Interviewer: A tryptophan sits among acidic and hydrophobic residues on our target, a barstar (barnase inhibitor) domain-containing protein from Actinomycetes. The binder is a 65-residue minibinder.

The target sequence: MAEVDSIVIDRNGYLDVRSRGAVTFDLDARLPDQVFKEDAGDSLFCEFDAVLTPEFWPALCAMARWHGDGRVELLVLEPDCDAFYLPEYRMYPAMSLSVEADVDDYWAAIGYEPGGDIMGSIAISANVIAVTGPSGRWGCWGERDPEVAVFRGFPNATARNEWCAQFGPFLEVSGALESYLPLTFPGRTVPDEYAAALTANYGPTGGQDSLPSSTIRPRC

The starting binder: MDRKQRRLLRFIRMLIRRLQRKDRKGEFVDFFVSIYEFLERRPNRYSIEDIIAIIEDIKFFLERR

What kind of evidence do we have?

Designer: All structures and binding effects here are computed, and none is measured. The starting binder has no reliably predicted position on the target.

Interviewer: The first round is R7G/K59Y, in the binder's first and third helices, so neither old residue has a known partner. Could it weaken the interaction?

Designer: Yes, it likely does. The placement stays uncertain, leaving no contacts to explain why.

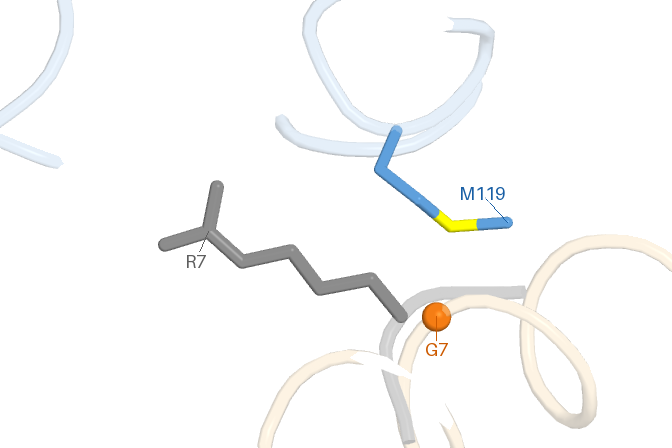
R7G near target M119, with the old binder laid onto the new pose; close-ups show old side chains gray, new ones orange and target residues blue. Throughout, dashed lines are the polar contacts of just the one model drawn; the text counts only contacts that most of the models share.

Interviewer: Say whether R7H/I55L, in the same unplaced helices, hurts or helps.

Designer: It is predicted to hurt. Again there is no dependable pose to interpret, and the starting design remains the incumbent, our best so far.

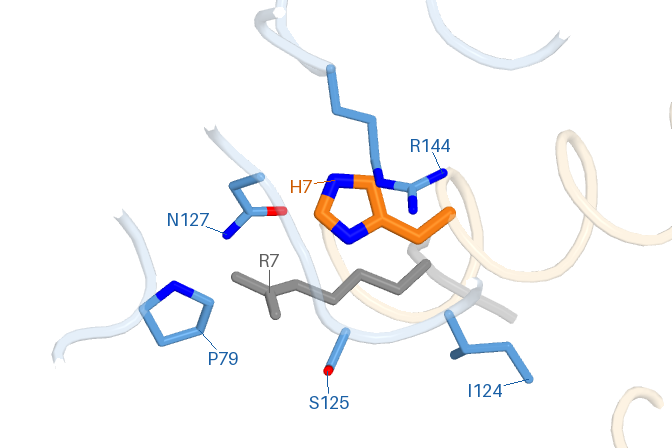
R7H with target I124, S125, N127 and R144.

Interviewer: R7N/R18Q replaces two first-helix arginines, still without known partners. Does that damage binding?

Designer: It doesn't; predicted binding improves greatly, and this becomes the incumbent. The binder now settles into place. Its N7 hydrogen-bonds to the target's I124 backbone and N127, and lies against I124 and R144, while Q18 rests on target P54. A small neutral amide plausibly suits the neighborhood of R144 better than another positive charge, though the two replacements share the credit.

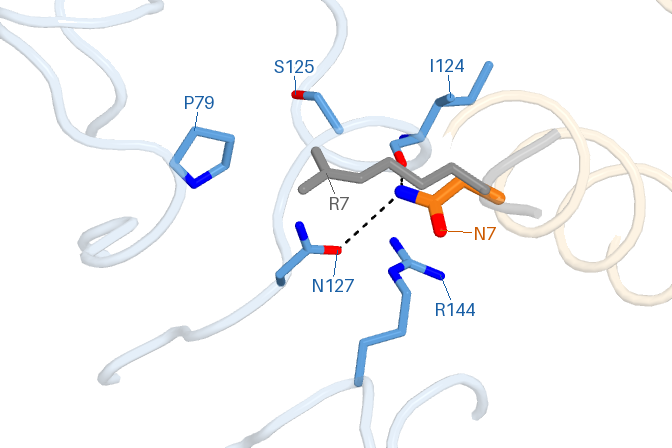
R7N with target I124, S125, N127 and R144.

Interviewer: Binder K59 forms a salt bridge with target E113. Does K59Q impair binding?

Designer: Yes, in the prediction. Q59 finds no lasting partner. Losing the bridge probably costs this design, even though binder R10 also stops crowding the like-charged target R144.

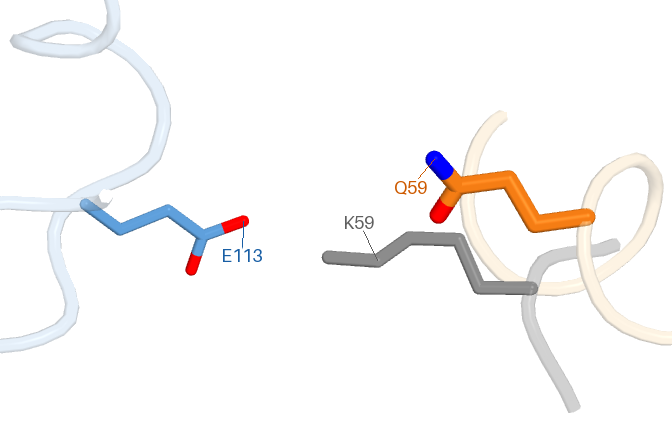
K59Q with target E113.

Interviewer: In the first helix, R13 bridges to target D49 and E147. After R13H, does binding go down?

Designer: It is expected to, so the incumbent stays. H13 keeps neither bridge, presumably because histidine is shorter and mostly uncharged.

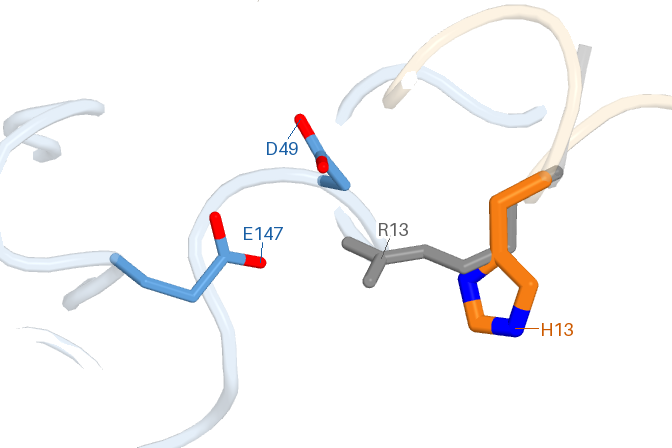
R13H with target D49 and E147.

Interviewer: Next is M14I/E56R. Binder M14 touches target T53 and W107, and E56, in the third helix, sits near the equally negative target E113. Could this weaken the interaction?

Designer: Unlikely; it should strengthen it, and both replacements carry forward. I14 nestles against target D49 and L52, while R56 bridges to E113 and leans on I118. Binder Q18 also gains a hydrogen bond to target E55, and R10 no longer crowds R144. Turning repulsion into attraction is an appealing explanation, but I14 may contribute too.

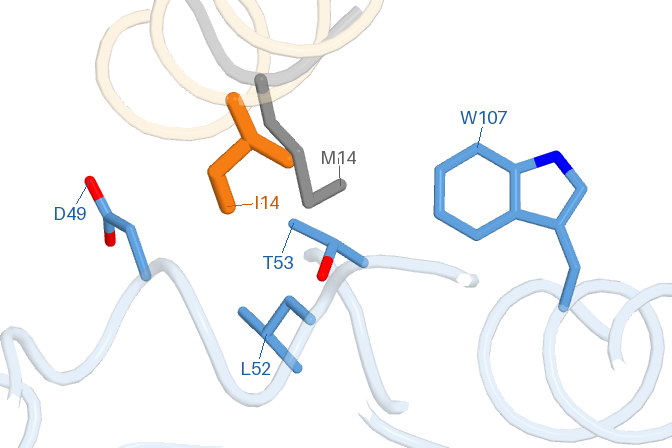
M14I with target D49, L52, T53 and W107.

Interviewer: The third helix's I52 lies against target I118 and M119. Does I52R hurt or help?

Designer: It hurts badly in the model. R52 gains a salt bridge to target D117 and still touches I118, but loses M119. Binder R56 also loses its bridge to E113, and R10 is back beside target R144. The new charge pair apparently cannot repay the disturbance around this hydrophobic patch.

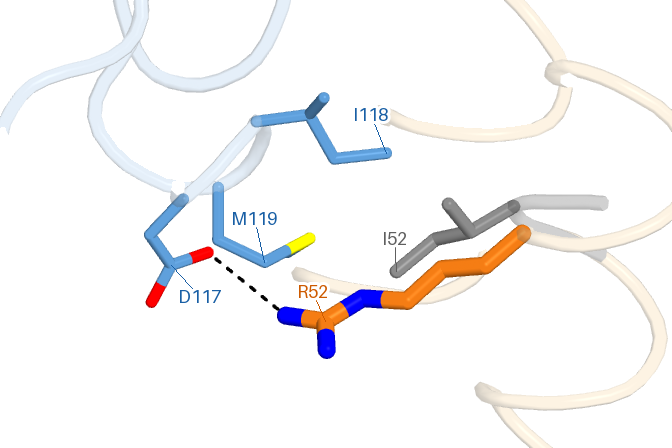
I52R with target D117, I118 and M119.

Interviewer: Consider L8P/L15M/R21D/I55Y. Binder L8 touches target M119 and I124, L15 touches W107, R21 touches E55, and I55 touches I118. Assess whether binding is damaged.

Designer: It is; predicted binding suffers heavily, and the pose becomes unreliable. Proline could disrupt the first helix, and aspartate could repel target E55, but no replacement can be singled out.

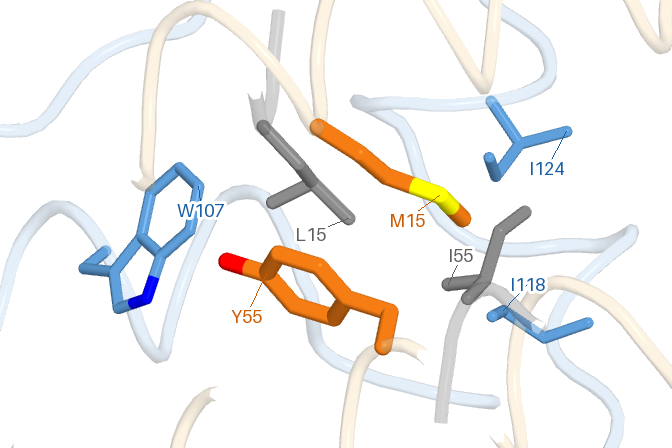
I55Y and L15M with target W107, I118 and I124, the variant laid onto the earlier design's pose.

Interviewer: The first helix's R6 has a salt bridge to target D145. Does R6Y impair binding?

Designer: No, it improves predicted binding and gives a new incumbent. Y6 lies along target R144 and hydrogen-bonds to E147, while binder R10 takes over from R13 in bridging to target D49. Tyrosine seems suited to this mixed-charge spot, offering a flat ring to the arginine and a hydroxyl to the glutamate.

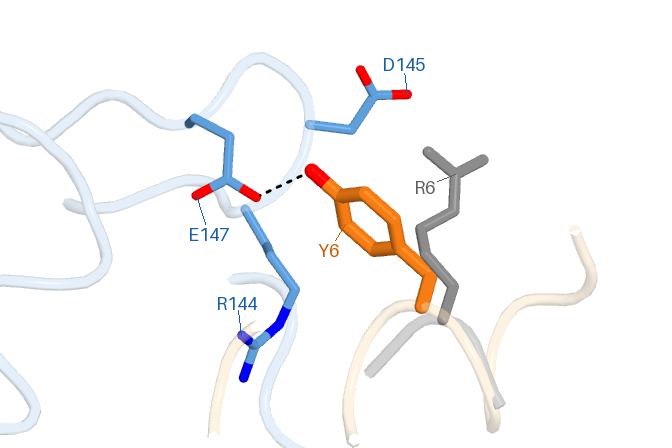
R6Y with target R144, D145 and E147.

Interviewer: Binder I14 now touches target D49, L52 and W107, and I52 still touches I118 and M119. After I14V/I52L, does binding drop?

Designer: Yes, the prediction is that it drops. V14 keeps D49 and W107 but trades target L52 for T53. The binder's new L52 only grazes I118, and R56 loses both E113 and I118. Side-chain shape probably matters as well as hydrophobicity, though either replacement could be responsible.

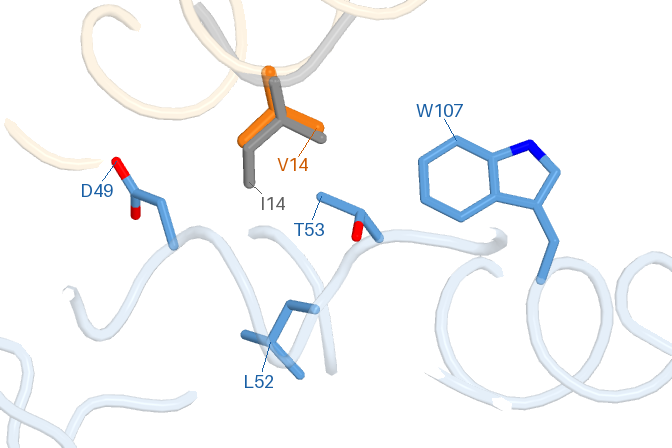
I14V with target D49, L52, T53 and W107.

Interviewer: Take R17K/Q18D/R56E/K59P. Binder R17 brushes target E47 and D49, and Q18 engages P54 and E55. R56 and K59 both bridge to E113, with R56 also touching I118. Could this weaken the interaction?

Designer: Yes, it likely weakens it severely, and no trustworthy placement remains. The new acids would face target E55 and E113, and proline may distort the third helix. Any of these could contribute.

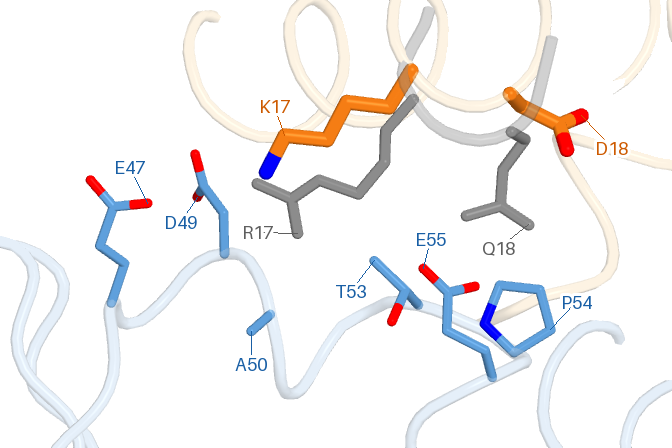
R17K and Q18D with target E47, D49, P54 and E55, the variant laid onto the earlier design's pose.

Interviewer: R3L/N7T/F11M/R21Y is all in the first helix. R3 touches target N127, N7 hydrogen-bonds to I124 and N127, F11 sits against W107, A123 and I124, and R21 touches E55. Does it hurt or help?

Designer: The model says it hurts a great deal, again leaving the pose uncertain. Giving up the amide and the aromatic ring together may loosen the center of the interface, but their effects aren't separated from the rest.

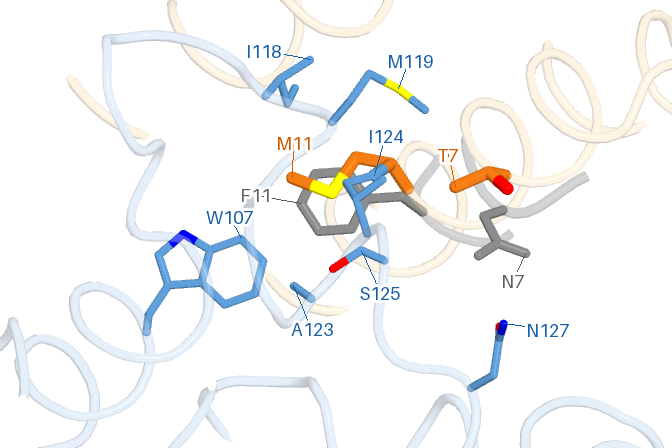
N7T and F11M with target W107, A123, I124 and N127.

Interviewer: Now R21K/F38E/R42N/K59Q. Binder R21 touches target E55, and K59 bridges to E113. F38, in the second helix, and R42, in a loop, have no regular target partner. Is binding damaged?

Designer: It isn't; computed binding improves, and all four enter the incumbent. K21 forms a salt bridge with E55, Q59 just brushes E113, and E38 and N42 stay out of contact. Binder Y6 also settles against target E147, and I55 against I118. K59Q was unfavorable alone earlier, so its companions may outweigh it, or R56 may now satisfy E113.

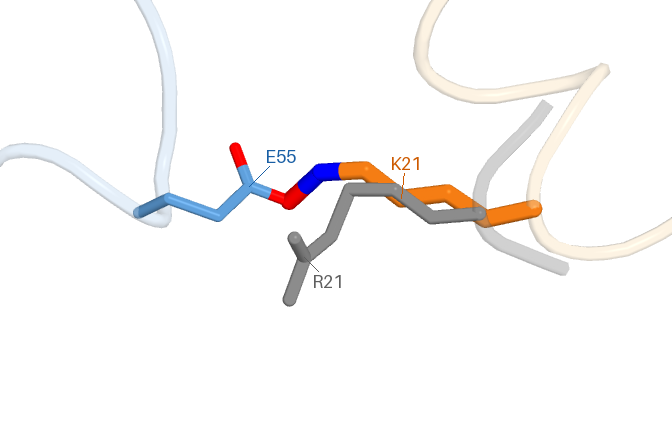
R21K with target E55.

Interviewer: Binder N7 still hydrogen-bonds to target N127 and the I124 backbone, while R17 has no persistent contact. Does N7Y/R17H impair binding?

Designer: Yes, predicted binding is greatly impaired. Y7 keeps the bond to N127 and still touches I124 and R144, but the backbone bond is gone. Binder Y6 and R10 also lose their snug contacts with target E147 and D49, respectively. H17 finds no partner, so I suspect the bulky tyrosine, although it isn't isolated.

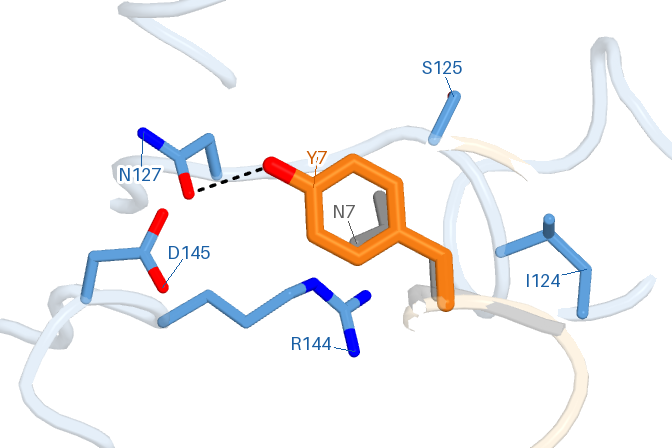
N7Y with target I124, S125, N127, R144 and D145.

Interviewer: Binder Q59 only skims target E113. After Q59E, does binding go down?

Designer: No, it is expected to stay about level, and the incumbent stands. E59 puts a like charge near E113 at little apparent cost, suggesting that this position is peripheral now that R56 pairs with that acid.

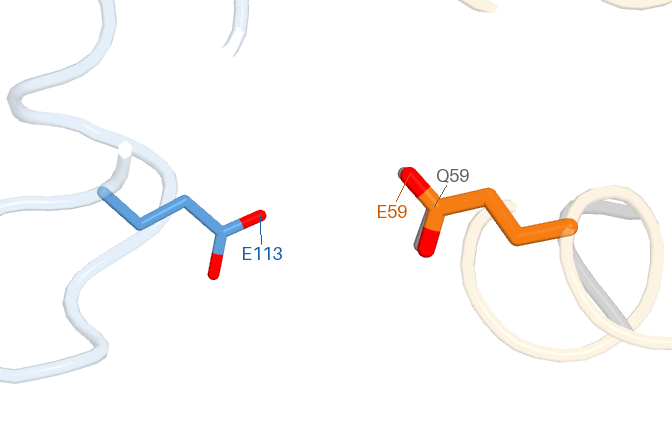
Q59E with target E113.

Interviewer: I12L/R41D changes the first and second helices, at positions with no sustained hold on the target. Could it weaken the interaction?

Designer: Unlikely; it should stay similar, so neither is kept. Neither new residue engages the target, which probably explains the tolerance, although binder I55 slips off target I118.

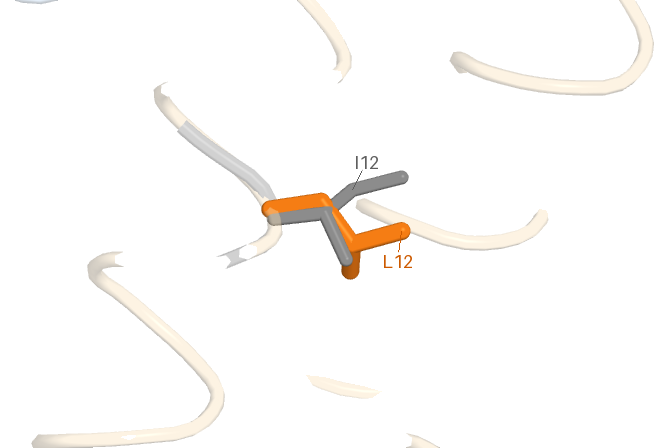
I12L, with no target residue close enough to be drawn.

Interviewer: Which design comes out best overall?

Designer: The incumbent from round thirteen, carrying R6Y/N7/M14I/R18Q/R21K/F38E/R42N/E56R/K59Q, where N7 comes from R7N. It is predicted to bind far better than the start, with a confidently modelled interface.

Its sequence: MDRKQYNLLRFIRILIRQLQKKDRKGEFVDFFVSIYEELERNPNRYSIEDIIAIIRDIQFFLERR

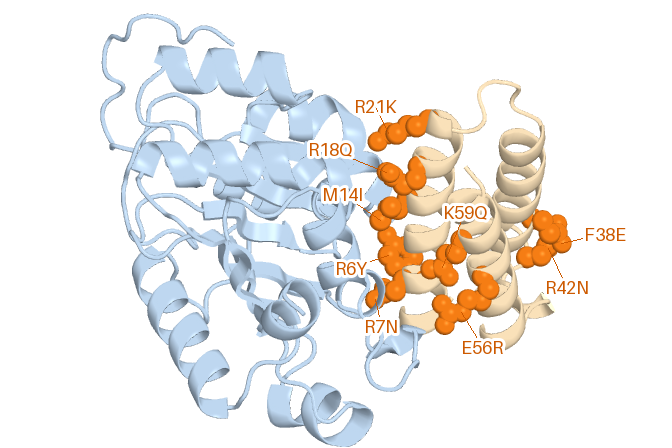
The whole final complex, with the target pale blue, the binder pale orange and side chains that differ from the start as orange spheres.

Interviewer: What does this target want from a binder?

Designer: The predictions favor a first helix with a hydrophobic center and polar ends. Binder L8, F11, I14 and L15 cover the target's patch around W107, M119 and I124, with K4 also touching M119. Position 7 favors a small amide that reaches the target's I124 backbone and N127, and position 6 a tyrosine against R144 and E147. Along the target's acidic rim, binder R10 pairs with D49 and E147, Q18 hydrogen-bonds to E55, and K21 bridges to it. The third helix adds isoleucines at 52 and 55 against target I118, and an arginine at 56 for E113.

The predictions disfavor arginine at binder position 52 and, less certainly because other replacements came along, leucine there, valine at 14, other residues at 7, prolines in the contacting helices, and acids at 18, 21 or 56. A salt bridge is worth having where it leaves the surrounding fit intact, but adding one does not guarantee better predicted binding.